The target is an isomerase from Actinomycetes, possibly just one domain of it.

Target sequence: MFRVTIRGAFEELGKDEREALRTAVGSFQVGFTEAGTFTCDQSLSAFTFRCQVPAEEPDDGEHEATERAIAVLTAHGHPHRILRVGVTDMPDIKIRRKGKRG

Starting nanobody, numbered sequentially along the chain: QVQLQESGGGLVQAGGSLRLSCAASGRDSHFLNMGWFRQAPGKEREFVTAISSSGGTTNYADSVKGRFTISRDNAKNTAYLQMNSLKPEDTAVYYCAGNWNTNVRSAEYYDYWGQGTQVTVSS

Predicted complex (target, then binder):
């Protein structure tokens, strides 16, 4: 499981696109999801995109997570330029009960 | 604190070969594309080649097609440039660069650069 943070800038957004993004930003979705979420300033110039990427193969690493997250971002269809990508590897979560030792 | 470090430059006779390496390190260093640019004295920096993170997409400047081969090893976070059939015109400082965008052929699309390694091809 990977959490991917993409920082970038929107390019050449149309009026209808701007209105759709303003509404989406106001929806209070700010977490890491598989579809990804945008956090934007009021001008809609800069964004942070947060995406959760499952490991599809045991050997998947940061490069595979980066490619997949960028594909998810691109599927949203907003023209953009990516400035930085950060990847955090999140191990599979098995919640251990308190007092149990493995 | 991304770092790109080139190595493998040097002096070689025309017709010879060199292999350049570019190791990327630091946080947020897993670039979508890695590329090579070069700059000869008195000339502008020019595109040489680039490779995608999967290795499936490569781009070459016309002047190097058939002579240069780019590859990458994601486990080592390193790109390689095999330069064969070298000509005096290939003499330049070679720069490694990285980005996360689909455009690869212009220097303006790369946000991170190495310090460069000198390649000198004698006649």
């Amino acid at each position: 499981m990977f959490r991917v943070t993409i920082r970038g800038a929107f390019e050449e957004l149309g009026k209808d696109e701007r209105e759709a993004l303003r509404t989406a930003v106001g929806s209070f979705q700010v977490g890491f999801t598989e579809a990804g979420t945008f956090t934007c300033d009021q001008s809609l110039s800069a964004f942070t995109f947060r995406c959760q990427v499952p490991a599809e193969e045991p050997d998947d690493g940061e490069h595979e997570a980066t490619e997949r997250a960028i594909a998810v971002l691109t599927a949203h269809g907003h023209p953009h330029r990516i400035l930085r990508v950060g990847v955090t590897d999140m191990p599979d979560i098995k919640i251990r009960r308190k007092g149990k030792r493995g | 604190q991304v770092q790109l470090q080139e190595s493998g430059g040097g002096l070689v006779q025309a017709g010879g070969s060199l292999r350049l390496s570019c190791a990327a390190s630091g946080r947020d260093s897993h670039f979508l594309n890695m590329g090579w640019f070069r700059q000869a004295p008195g000339k502008e920096r020019e595109f040489v080649t680039a490779i995608s993170s999967s290795g499936g997409t490569t781009n070459y400047a016309d002047s190097v097609k058939g002579r240069f081969t780019i590859s990458r090893d994601n486990a080592k976070n390193t790109a390689y440039l095999q330069m064969n059939s070298l000509k005096p015109e290939d003499t330049a400082v070679y720069y490694c660069a990285g980005n996360w965008n689909t455009n690869v052929r212009s220097a303006e699309y790369y946000d991170y650069w190495g310090q460069g390694t000198q390649v000198t091809v004698s006649s």

The structures and outcomes here were all computed, and none has experimental backing.

The first round made the substitution H30Q in CDR1, and the predicted effect was negative. In the parent, H30 rested against E62 and H63 on a helix of the target. Glutamine is polar too, but it lacks histidine's flat ring, which may have mattered for the fit. The variant could not be placed reliably on the target.

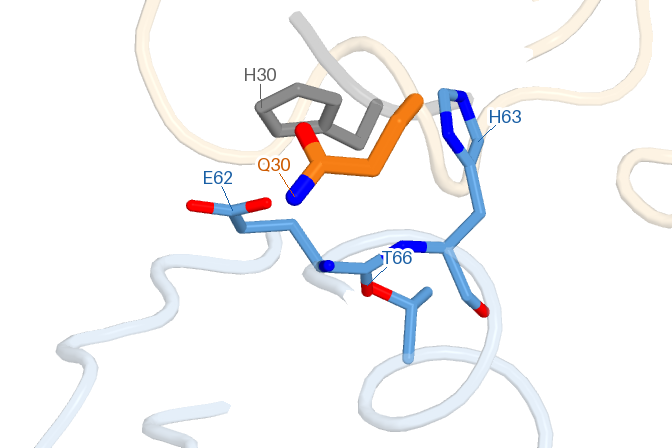
H30Q laid onto the parent's pose near target E62, H63 and T66, with the old side chain gray, the new one orange and target residues blue. Each close-up shows one of several predicted models, with close polar atoms joined by dashes; the text follows the consensus of the predictions, so the two can differ.

Y109Q, in CDR3, was predicted to destabilize the complex severely. The tyrosine had only grazed the target's R81, yet with glutamine there the model found no convincing binding arrangement. So faint a contact does not explain so large a loss.

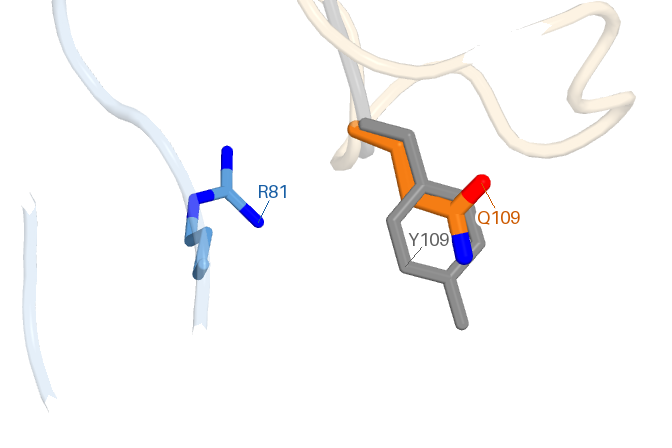
Y109Q overlaid on the parent's pose, beside target R81.

Round three tried F31W in CDR1, for a large predicted loss. F31 made only marginal contact with the target's H63, and the tryptophan variant had no dependable pose. The larger ring system may have crowded the helix or altered the shape of its own loop.

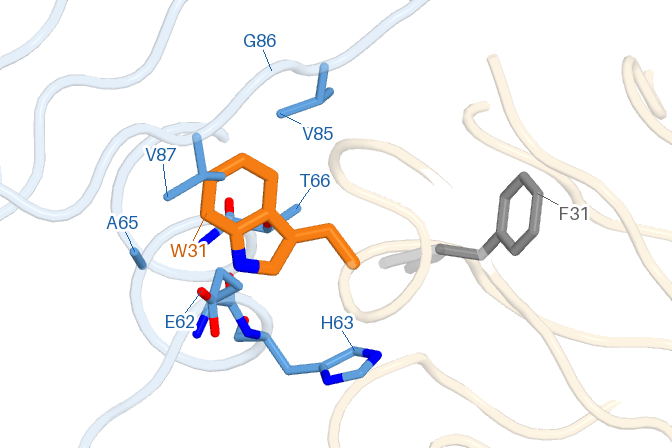
F31W overlaid on the parent's pose, with target E62, H63, T66 and V85 to V87.

With D28Y, also in CDR1, the nanobody was predicted to bind much more weakly. D28 lay against R84 and V85 on a strand of the target, where a small acidic side chain complements the positive arginine. Tyrosine removed that charge and added bulk, either of which could be why the variant's placement became uncertain.

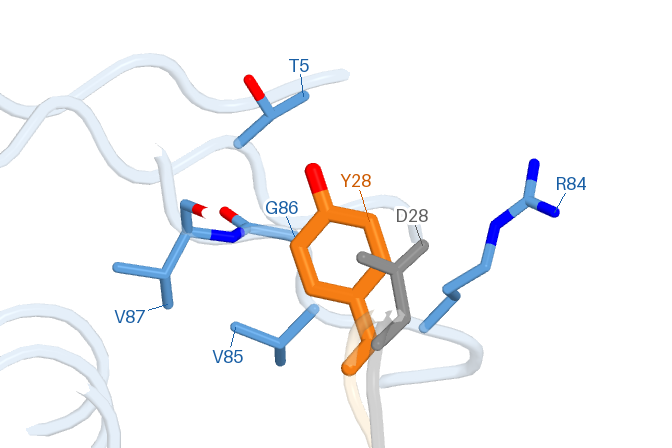
D28Y overlaid on the parent's pose, near target T5 and R84 to V87.

The pair H30R/N101Y was predicted to diminish binding sharply. Besides the H30 contact with the target helix, it changed N101 in CDR3, which sat against the target's I82 and hydrogen bonded to its backbone. Both replacements were larger, and no reliable complex emerged. The loss could have come from either site or both.

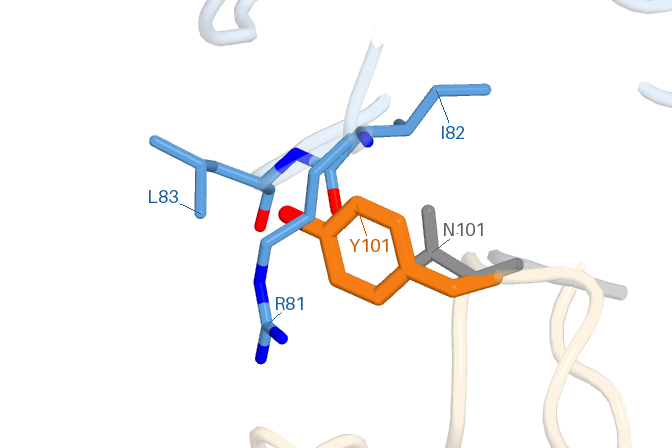
N101Y overlaid on the parent's pose, next to target R81, I82 and L83.

Round six introduced G55R in CDR2 and gave a predicted gain. The glycine had made no consistent contact, whereas the arginine just reached the target's E67. No salt bridge appeared, but a positive charge near a helix carrying E62, E64 and E67 plausibly offered some general attraction. This variant became the parent.

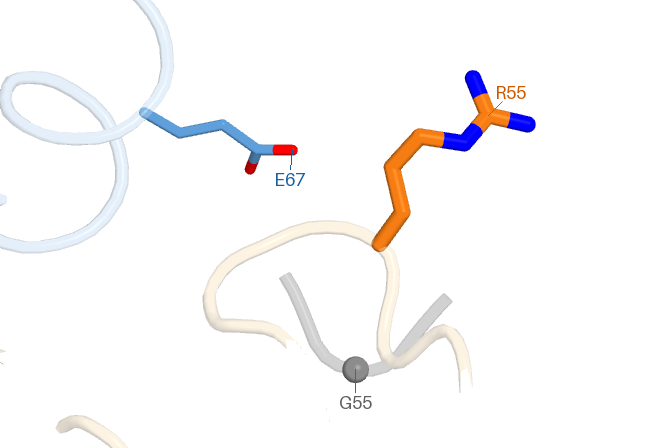
G55R near target E67, with the previous binder laid onto the new pose.

Next door, S54L was predicted to destabilize the complex. S54 touched the target's E64 and hydrogen bonded to E67 through both its backbone and its hydroxyl. Leucine still leaned on both glutamates but made neither hydrogen bond. A greasy side chain seems a poor exchange for a hydrogen bond donor among these carboxylates.

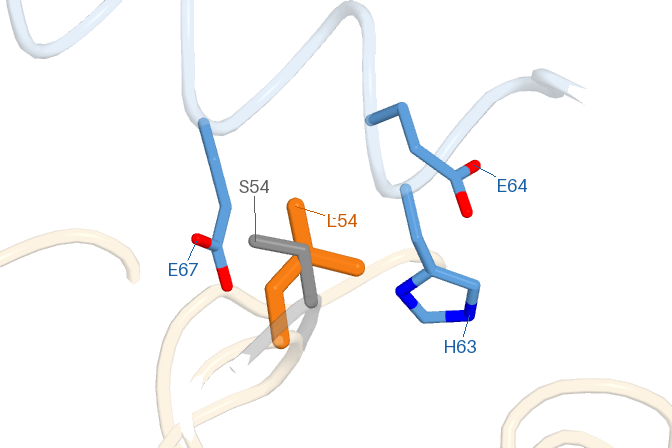
S54L with target H63, E64 and E67.

F31L/D111E was predicted to bind more weakly than the parent. Locally, little changed: L31 brushed the target's H63 as phenylalanine had, and E111 in CDR3 kept the aspartate's salt bridge to the target's R81. Elsewhere, the binder's H30 picked up T66 and V87, while its D28 lost contact with R84 and its N101 no longer nestled against I82. That suggests a shift away from part of the strand, though it cannot be assigned to one substitution.

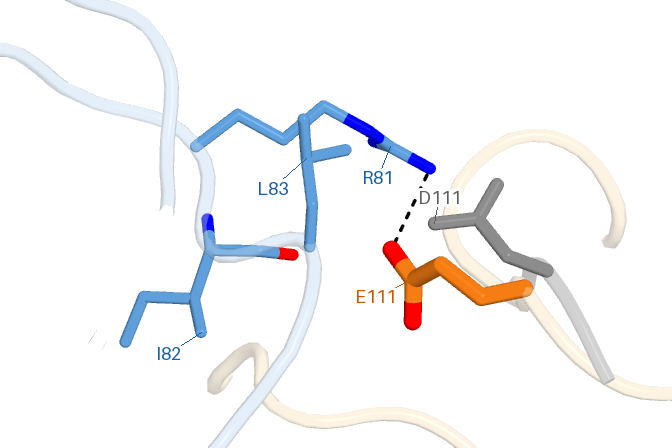
D111E with target R81, I82 and L83.

In round nine, N101P/Y109N had a strongly negative predicted effect, and the model could not settle on a binding mode. Proline cannot supply the hydrogen bond that N101 gave to the target's I82 backbone, and it also restricts the loop. Asparagine meanwhile replaced the tyrosine that skimmed the target's R81. Either change might have been enough.

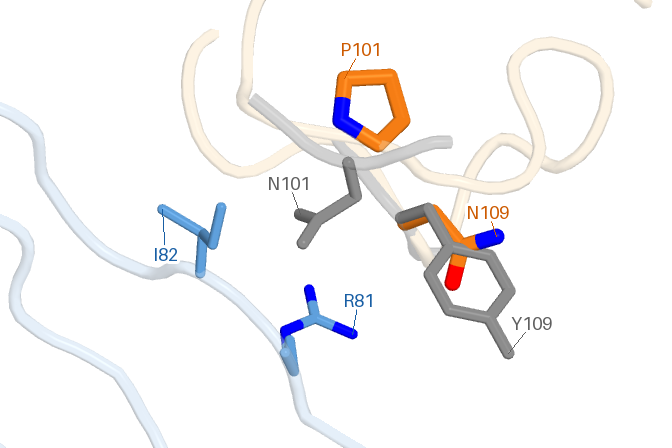
N101P/Y109N overlaid on the parent's pose, near target R81 and I82.

S53G, in CDR2, was predicted to boost binding. The serine lightly touched the target's H63 and E67, and the glycine retained only the light contact with E67. No new interaction accounts for the gain, although glycine's small size and backbone freedom may have helped the loop settle against the helix. S53G joined G55R in the parent.

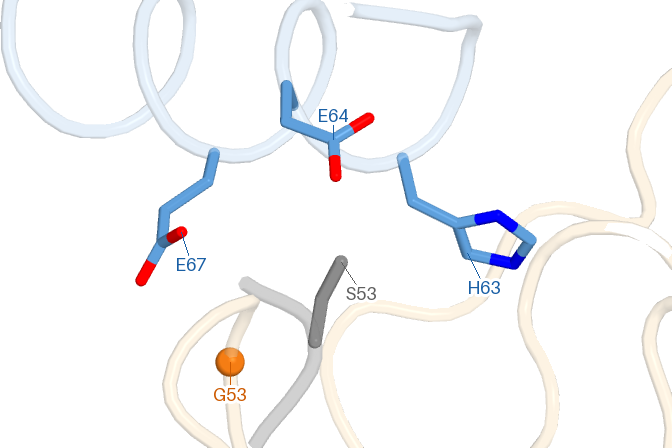
S53G with target H63, E64 and E67.

L32E in CDR1 brought a steep predicted loss. L32 had rested on the target's E67 and I70, providing a nonpolar partner for the isoleucine. Glutamate would put a charge against that hydrophobic surface and right beside another acid, a likely reason the variant had no well-defined pose.

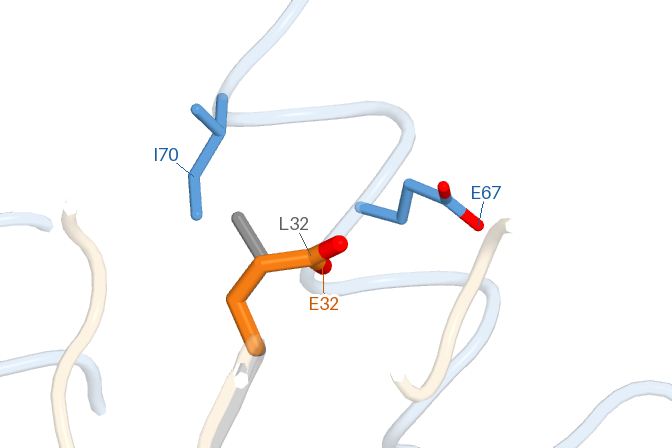
L32E overlaid on the parent's pose, beside target E67 and I70.

Round twelve tested N101D, which was predicted to bind far more weakly. Aspartate is nearly the same shape as asparagine but lacks the amide NH2 that can donate to a backbone carbonyl. The hydrogen bond and packing with the target's I82 both vanished, leaving a glancing contact with R81. The binder's E108 also lost its hydrogen bond to R81 and its N77 lost contact with H63, although H30 gained a hydrogen bond to E62. The missing donor is the most likely cause.

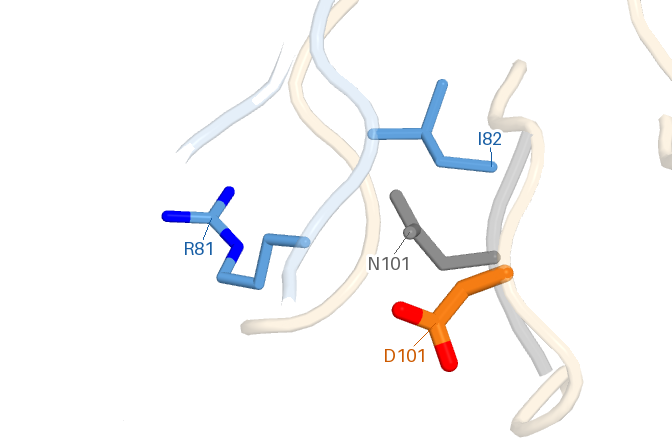
N101D with target R81 and I82.

For E108Y in CDR3, the predicted effect was neutral. E108 had bonded to the target's R81 through its backbone, and tyrosine preserved that bond while adding side-chain hydrogen bonding and packing with the same arginine. The extra contacts may merely have offset the loss of a favorable negative charge. The parent kept its glutamate.

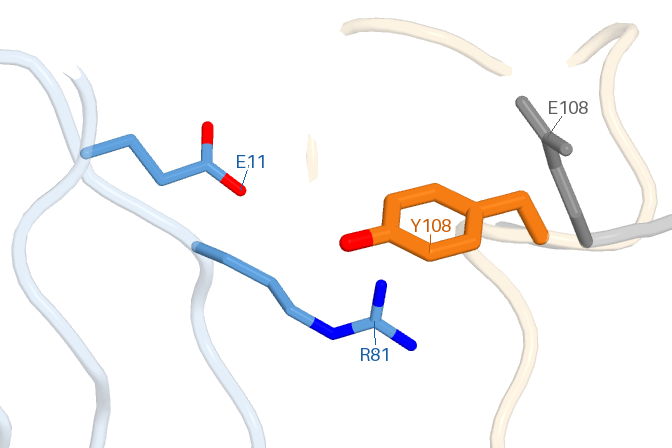
E108Y with target E11 and R81.

F31Y/D111Y was predicted to destabilize the complex greatly. It added a hydroxyl to the ring near the target's H63 and removed the acid that formed a salt bridge with R81. The variant could not be positioned with any certainty. Losing the charge pair is a plausible cause, but the change at position 31 may have contributed.

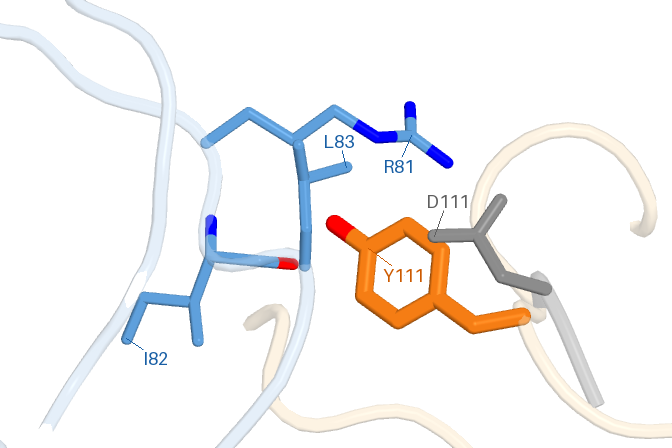
D111Y overlaid on the parent's pose, near target R81, I82 and L83.

Round fifteen combined S54G/D111S, and the predicted loss was large. G54 kept the backbone hydrogen bond to the target's E67 but gave up the hydroxyl's bond and the contact with E64. S111 made no salt bridge to R81 and only skimmed L83, and the binder's Y112 lost a hydrogen bond to the L83 backbone. With polar contacts removed at both helix and strand, their separate costs are unknown.

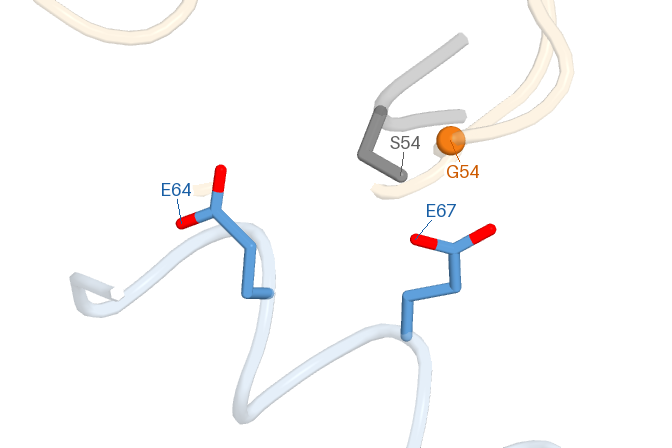
S54G with target E64 and E67.

D28I was predicted to diminish binding substantially. In this parent, D28 lay along the target's R84 and V85 and formed a salt bridge with R84. Isoleucine still touched the arginine but lost the bridge and the valine contact. The binder's H30 gained a hydrogen bond to E62, and its N77 slipped off H63. Together with D28Y, this suggested that the position needs a negative charge more than nonpolar surface.

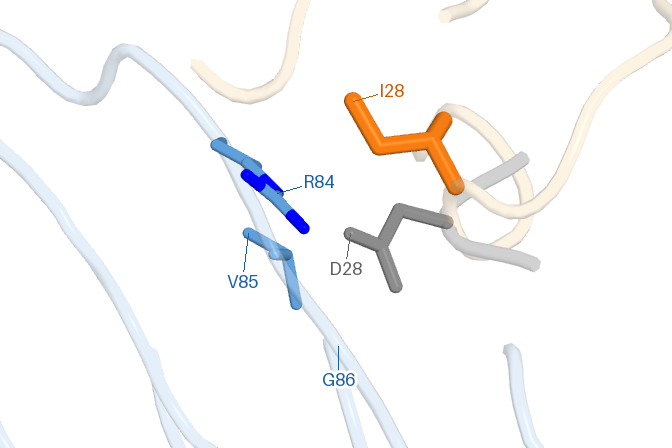
D28I with target R84, V85 and G86.

N99G/Y109R, both in CDR3, was predicted to bind more tightly and became the parent. Position 99 had no lasting target contact before or after. Where Y109 had grazed R81, R109 formed a salt bridge with E11 in a target loop. The gain came despite R109 sitting near the like-charged R81 and the binder's Y112 losing its bond to the L83 backbone. The new bridge is an appealing explanation, and one that glutamine or asparagine could not have offered, but the glycine may also have helped by reshaping the loop.

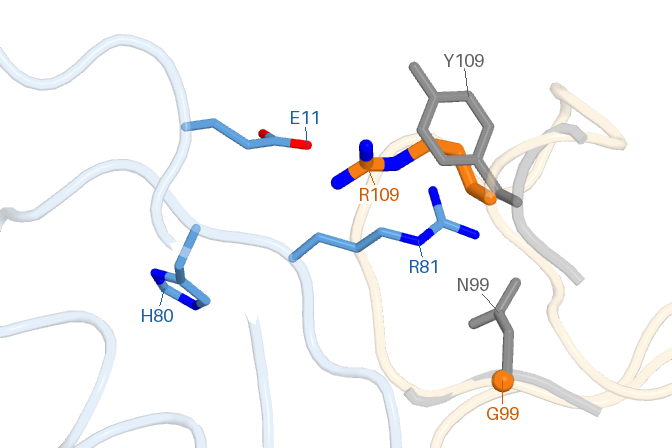
N99G/Y109R with target E11, H80 and R81.

The best design overall carried S53G/G55R/N99G/Y109R. It had a confidently modelled interface and was predicted to bind much more tightly than the starting nanobody.

Final sequence: QVQLQESGGGLVQAGGSLRLSCAASGRDSHFLNMGWFRQAPGKEREFVTAISGSRGTTNYADSVKGRFTISRDNAKNTAYLQMNSLKPEDTAVYYCAGGWNTNVRSAERYDYWGQGTQVTVSS

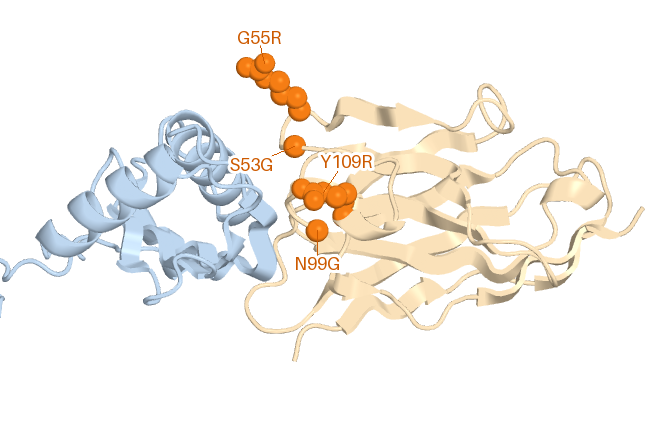
The final complex, with the target pale blue, the binder pale orange and the side chains that differ from the start shown as orange spheres.

The predictions favor a binder that spans the target's acidic helix and its arginine-bearing strand, matching the charge of each. Along the strand, they favor aspartates at binder positions 28 and 111 to pair with R84 and R81, and asparagine at 101 to hydrogen bond to the I82 backbone. Position 108 reaches R81 through its own backbone and accepted either glutamate or tyrosine. Arginine at 109, tested only alongside glycine at 99, extends the interface to the target's E11.

The nonpolar center is carried by the binder's L32, against I70, and by W100, which was never varied but covers I70 and I82 to V85. On the helix, the models favor histidine at 30 against E62 and H63, and serine at 54 bonding to E67, flanked by glycine at 53 and arginine at 55. The binder's framework residues N74 and N77, also untested, meet the target's H63.

The changes to avoid, by these predictions, are removing the acids that face the target's arginines, putting an acid at 32 or 101, making 54 hydrophobic, and enlarging F31. Lightly contacting positions deserve both attention and care, since the predicted gains came from the edges of the interface, and so did some of the large losses.